The target was an ABM domain-containing protein from Pseudoalteromonas, possibly a single domain of it, and the binder was an antibody Fv.

Target sequence: MSTNYVEIATFKLANGVTEADFLEQNEHFMAYIKAQPGLLYRSVSKHADSGVYTDLVYWNTLDDAKRVQAAFEHEPVCQQFAALIDKDSLSLALTEVVAQTPCSE

Starting design: VH: EVQLVESGGGLVQPDGSLRLSCAVSGYNLLELSRMNWIRQTPGKGLEWVASVLDIGITNYNPSVKGRITISRDGSKNTFYLQMNSLRAEDTAVYYCAKFTYIYYFRMSAVWGQGTLVTVSS VL: DIQLTQSPSSLSASVGDRVTITCRASKSLRGYGYNFLNWYQQKPGRAPKLLIYAASSLQSGVPSRFSGSGSGTDFTLTISSLQPEDFATYYCQQYRSSSWTFGQGTKVEIK

A model of the two together, with the target as the first chain:
């Protein structure tokens, strides 16, 4: 089996950004990321008490993940999404998937 | 603890060629990075020459376009700068620098100590 | 090509002085809430060291007396209380485009 990777981001929203604002921009970002080669799955969840969001993105290959990370350098939809995040709260990890349930559609 | 060591500098005649190497230790393949060559002269200060992203995207300063190629040997974590048709204005200290990004939220940079290239007849 | 012009080219100051260096870009460095400008410190015989990224974000391990400000085309590096170890040349650099450019540098000498 080829090695899959999961990108794990945790963050709070920037000052003055509401969840409604975030979810609206997330729809634009979702449309972008769904079109990218190698996307397997994405979810964004929230821990209600702390207001911390977790963005999980599963990628087919390491290069697929890095290509989208690099897109933040120039793609407006990526930069617009990132601008809603409190940069001081961001934790990002890219890890190798060593076990998972079978992916089915 | 990333460390960069440049090598391959020296004296070369005009219109000659030279290949610089940047050996990288402590490289983290799970982070997005951009490897850069940046040169410095007393008259021009710091000038960006070329870069390559982990995913193979390259960019070049227009002033060196067509004469300079950046490349990578992933198996050895070594980056190269091939310089052809060298001119006196290419005389500089050449730095290798690794920039690591997180969505442009955070940035870190590590530079080597530089290698001198002298182009004179 | 985005050109960066620093001012002044050099300055002399005493320990404890507030030092201000400006960087002007020929085109806006702003993109969707960010300004794509770095500040570096370079001491003689050494490689440059990143002080500030995104115009105002202080790199880890850099003393809080350093700060960056500005937006669009006009940017400022400030040293609130100059220390003896701050003798160096300072550079701004833009990464708004994939073709990076540096300012010409500002040499800070301590009396």

All structures and binding effects here are computed estimates that only experiments could confirm. H: and L: mark the binder's heavy and light chains, each numbered sequentially; unprefixed residues belong to the target.

In the starting model, CDR-H1 and CDR-H2 lay along a target helix, with salt bridges from H:D54 to K66 and from H:R34 to E73. CDR-H3 covered a largely hydrophobic patch that included F72, A82, I85, L90 and L92. The light chain met the stretch from P76 to K87. This design was the first baseline.

## Variant 1: H:I55R

H:I55, in CDR-H2, packed against K66 and R67. With arginine there, predicted affinity fell sharply. The complex could not be modelled with confidence, plausibly because the mutation set a positive charge beside basic target residues.

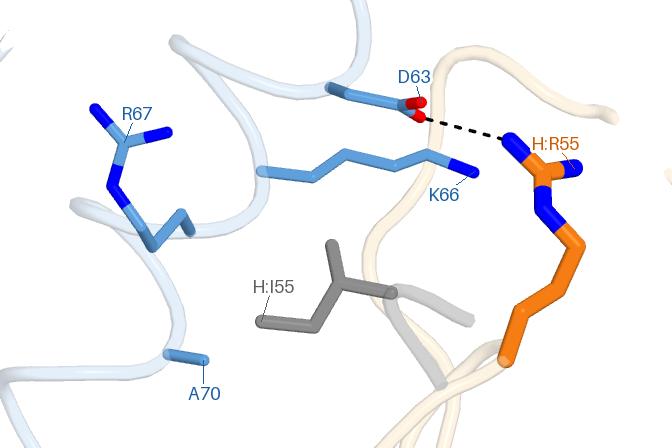
H:I55R near D63, K66, R67 and A70, with the old side chain gray, the new one orange and target residues blue. These views use one predicted model apiece and draw its polar contacts as dashes; a bond that most other predictions lack is treated as absent in the text.

## Variant 2: H:F105G

The ring of H:F105, in CDR-H3, rested on A82, I85, K87 and L90. The glycine variant scored below the baseline and had no reliable pose. Removing the side chain probably left this patch uncovered and loosened the loop.

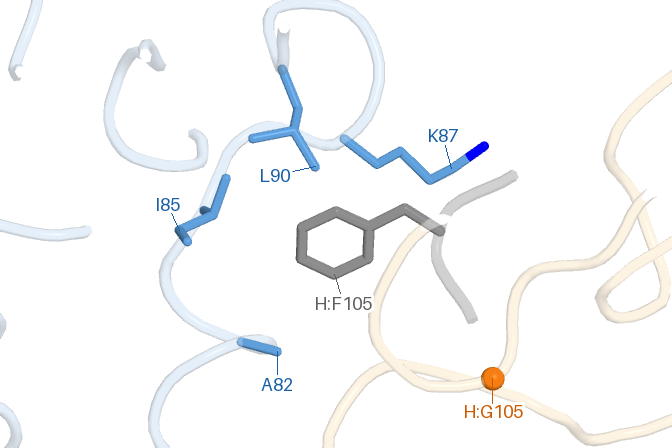
H:F105G laid onto the baseline pose, with A82, I85, K87 and L90.

## Variant 3: H:Y104F

H:Y104, also in CDR-H3, packed on F72. Removing its hydroxyl gave a predicted gain, and this variant became the baseline. The phenylalanine kept F72 and reached Q79, while H:R106 added a hydrogen bond to the K87 backbone. A purely nonpolar ring may have been easier to bury here.

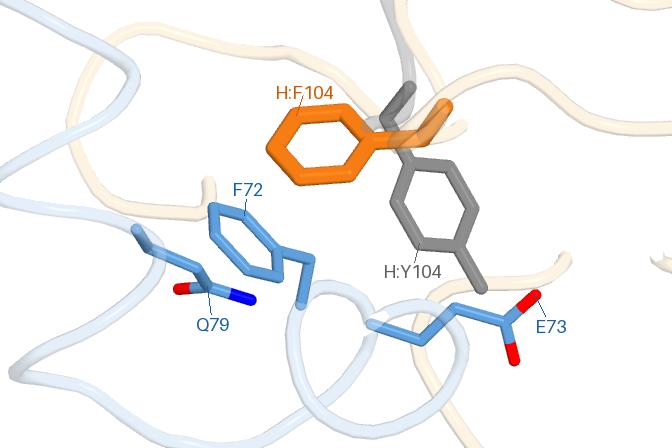
H:Y104F beside F72, E73 and Q79.

## Variant 4: H:D54E

H:D54, in CDR-H2, packed against K66 and formed a salt bridge with it. Glutamate sent computed binding far down, and the binder's placement became uncertain. The charge was unchanged, so the site probably depended on aspartate's shorter reach.

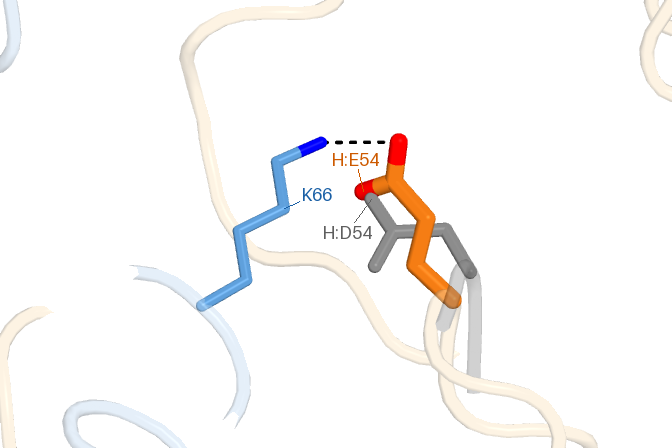
H:D54E next to K66.

## Variant 5: H:I55N

In the current baseline, H:I55 touched D63, K66 and R67. The asparagine variant was expected to be a much weaker binder, with no dependable pose. Since asparagine is neutral, repulsion could not explain both mutations at this position; polar side chains may be poorly suited to lying against the hydrocarbon stems of K66 and R67.

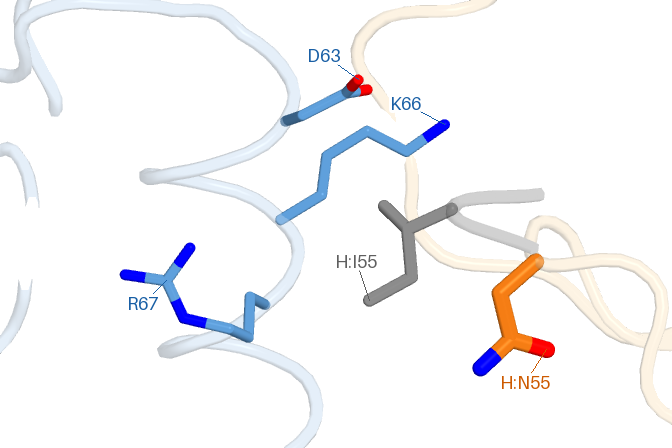
H:I55N with D63, K66 and R67.

## Variant 6: H:L32Q

H:L32, in CDR-H1, sat on the helix at Q69 and A70. Glutamine brought a large predicted loss. No convincing pose emerged, perhaps because a polar amide was costly to bury against the alanine's methyl group.

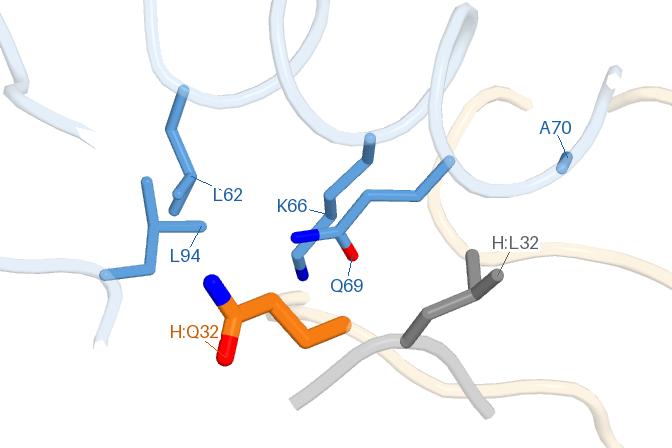
H:L32Q placed on the baseline pose, among L62, K66, Q69, A70 and L94.

## Variant 7: H:R106F

H:R106, in CDR-H3, hydrogen-bonded to the backbone of K87 and L90. With phenylalanine, predicted affinity rose sharply, making this the new baseline.

The new ring had no lasting contact with the target. Instead, H:Y103 gained packing on A82 and I85 while giving up Q69 and its hydrogen bond to E7, and H:I55 lost D63. The benefit may have come from the loop settling onto more hydrophobic surface, or from removing a positive charge near K87.

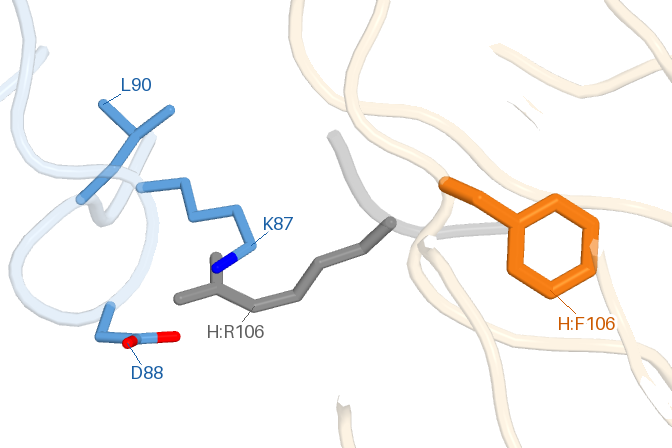
H:R106F near K87, D88 and L90.

## Variant 8: H:M107P

H:M107, in CDR-H3, made no steady target contact. The proline variant scored far below the baseline. Proline also stayed off the target, but H:F105 lost A82 and L90, and L:Y32 lost A83. New hydrogen bonds from H:Y101 to E73 and from the H:E31 backbone to K66 did not compensate. Proline's restricted backbone probably distorted the loop.

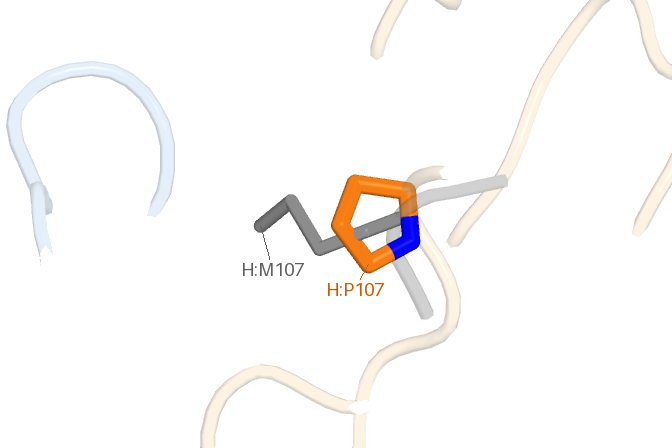
H:M107P, with no target residue close enough to draw.

## Variant 9: H:M107P + L:Y34T

This variant paired the same proline, at the noncontacting H:M107, with threonine at L:Y34, a CDR-L1 residue that packed on K87. Computed binding went down steeply. Threonine only grazed K87, H:F105 lost L90, and L:Y32 lost A83. Proline alone had caused a large predicted loss, so threonine's share was unclear.

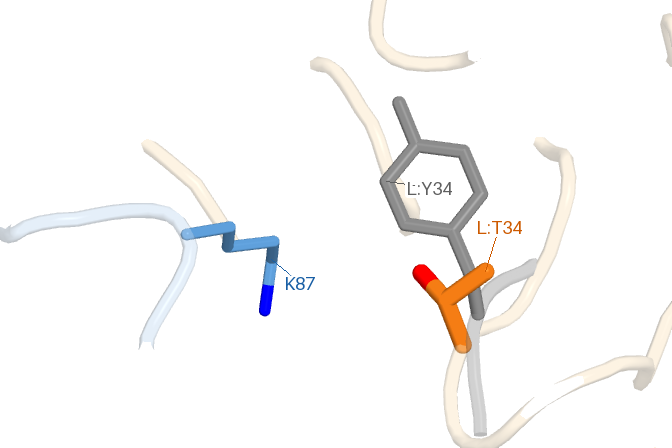
L:Y34T beside K87.

## Variant 10: H:L29E + H:I55P

H:L29, in CDR-H1, hydrogen-bonded to K66 through its backbone, and H:I55 packed on K66 and R67. The pair of mutations produced a predicted gain, and both were carried into the baseline.

H:E29 kept the backbone bond and added a salt bridge to K66, whereas H:P55 only brushed K66 and A70. H:L53 gained packing on A70, and H:I102 on S91. The added charge pairing may have helped, as may a compact, nonpolar proline stiffening CDR-H2, but neither mutation was tested alone.

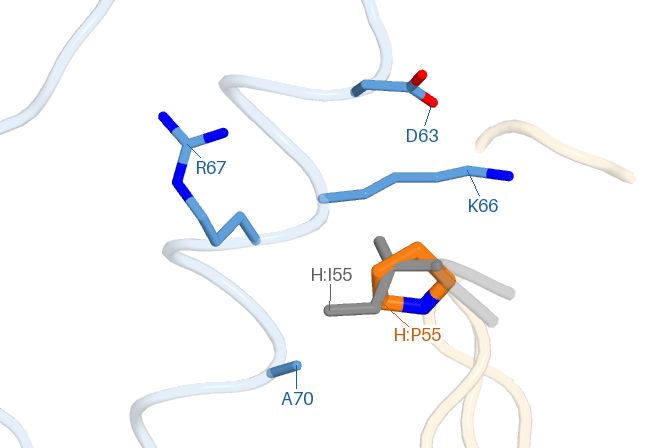
H:I55P with D63, K66, R67 and A70.

## Variant 11: H:L53Y

H:L53, in CDR-H2, packed on A70 and E73. Predicted affinity fell with tyrosine. It packed on E73 and hydrogen-bonded to it, but left A70. H:E29 traded its K66 salt bridge for contact with L62, and H:I102 lost S91, suggesting that the bulkier ring shifted the binder.

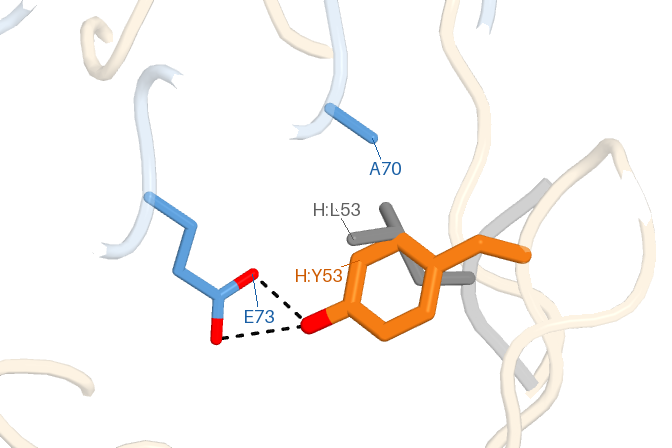
H:L53Y against A70 and E73.

## Variant 12: L:R30Y

L:R30, in CDR-L1, had no persistent contact with the target. Tyrosine left computed binding about the same and was not kept. It too stayed clear of the target, which likely explained the indifference.

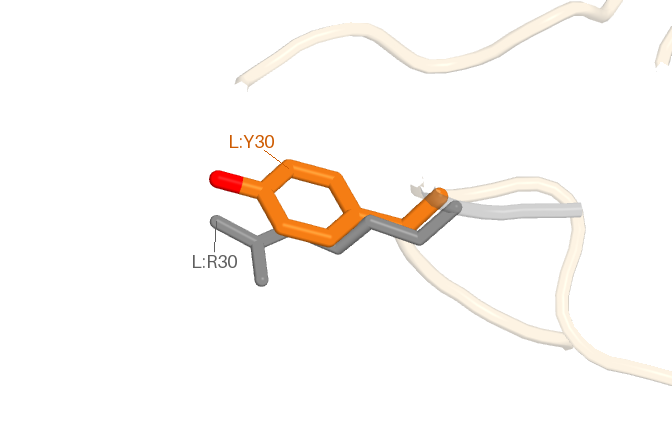
L:R30Y, with no target residue near enough to show.

## Variant 13: H:F105L

H:F105 now packed on A82, K87 and L90. Leucine led to a large predicted loss. It made only glancing contact with K87 and L90. H:Y103 moved from A82 and I85 back to E7 and Q69, H:F104 regained F72, and H:I102 lost S91. The smaller side chain seemed unable to hold the loop in place.

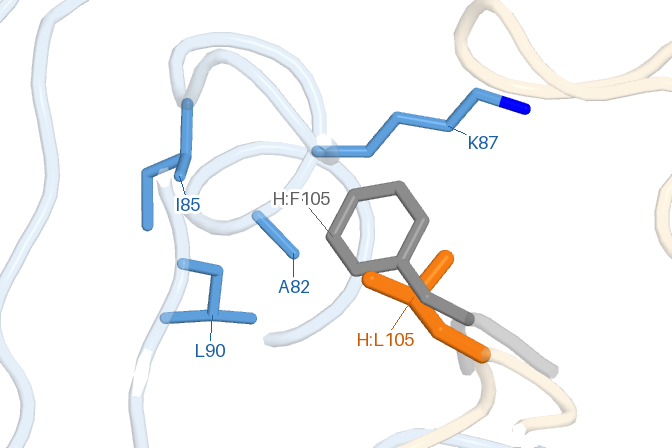
H:F105L among A82, I85, K87 and L90.

## Variant 14: L:A54W

L:A54, in CDR-L2, lay at the edge of contact with K87. The tryptophan variant scored about level with the baseline, which stayed in place. The indole packed on K87, and L:Y34 gained hydrogen bonds to the backbone of I85 and K87, while H:D54 lost its packing on K66. These changes may have offset one another.

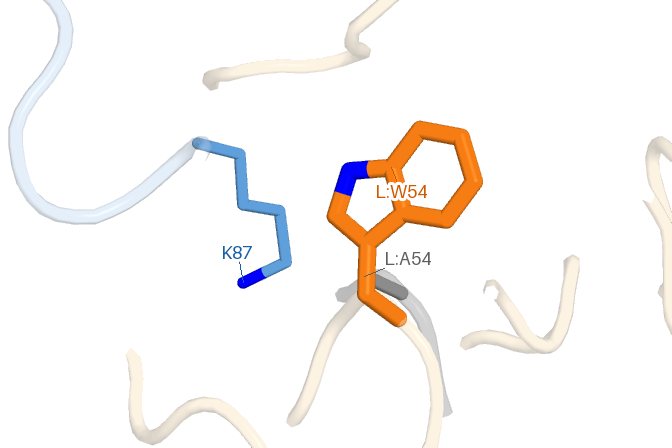
L:A54W next to K87.

## Variant 15: H:F105V

Valine replaced the H:F105 ring that covered A82, K87 and L90. The result was expected to be a far weaker binder. Valine scarcely reached K87, while H:Y103 lost A82, H:I102 lost S91 and L:Y32 lost A83. H:F104 regained F72 and L:Y34 bonded to the A82 backbone, without making up the difference. As with glycine and leucine, the ring's broad surface was probably what was missing.

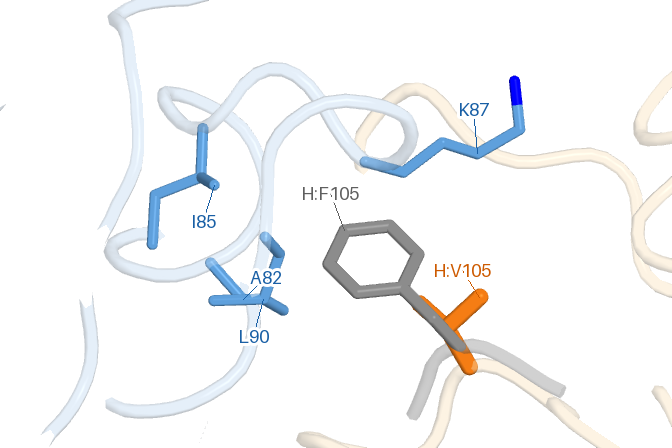
H:F105V with A82, I85, K87 and L90.

## Variant 16: H:Y101F

H:Y101, in CDR-H3, made no stable target contact. With phenylalanine, predicted affinity was essentially unchanged, and the baseline was retained. The new ring did not engage the target either, so the hydroxyl apparently contributed little.

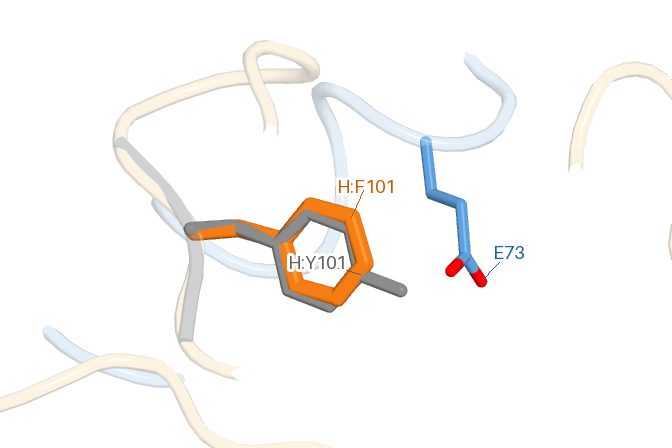
H:Y101F near E73.

## The final design

The best design was variant 10, carrying H:L29E + H:I55P + H:Y104F + H:R106F. It was expected to be a much stronger binder than the start, and its interface was modelled with confidence.

Final design: VH: EVQLVESGGGLVQPDGSLRLSCAVSGYNELELSRMNWIRQTPGKGLEWVASVLDPGITNYNPSVKGRITISRDGSKNTFYLQMNSLRAEDTAVYYCAKFTYIYFFFMSAVWGQGTLVTVSS VL: DIQLTQSPSSLSASVGDRVTITCRASKSLRGYGYNFLNWYQQKPGRAPKLLIYAASSLQSGVPSRFSGSGSGTDFTLTISSLQPEDFATYYCQQYRSSSWTFGQGTKVEIK

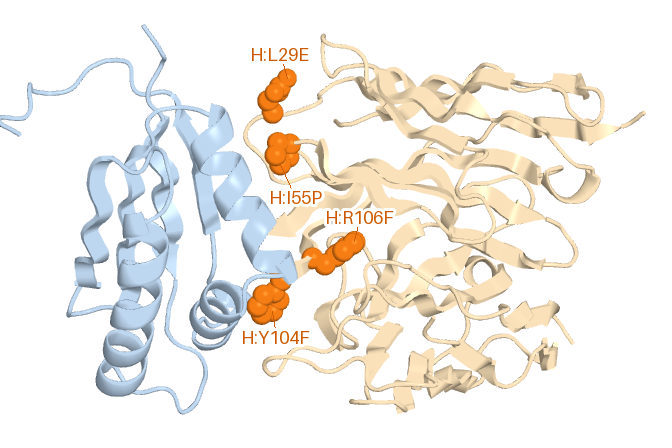
The whole final complex, with the target pale blue, the binder pale orange and the side chains that differ from the start as orange spheres.

## What the predictions favored

Along the helix, the predictions favored acidic partners for K66: a short aspartate at H:54, and glutamate at H:29, the latter tested only with proline at H:55. Leucines at H:32 and H:53 suited the surface around A70. H:R34 paired with E73, and H:L30 covered Y5, L62 and L94, though neither was varied.

On the patch around A82, I85, L90 and L92, the models favored large hydrophobic side chains. H:I102 and H:Y103 packed there, with phenylalanine preferred at H:104, H:105 and H:106, even though the last seemed to act indirectly. From the light chain, L:Y32 covered Q79, Q80 and A83, while L:Y34 and L:S57 met K87.

The predictions argued against polar replacements at H:32 and H:55, a longer acid at H:54, a bulky ring at H:53, anything smaller than phenylalanine at H:105, and proline at H:107. Extra contacts were no guide on their own, since several variants gained hydrogen bonds with no predicted gain in affinity.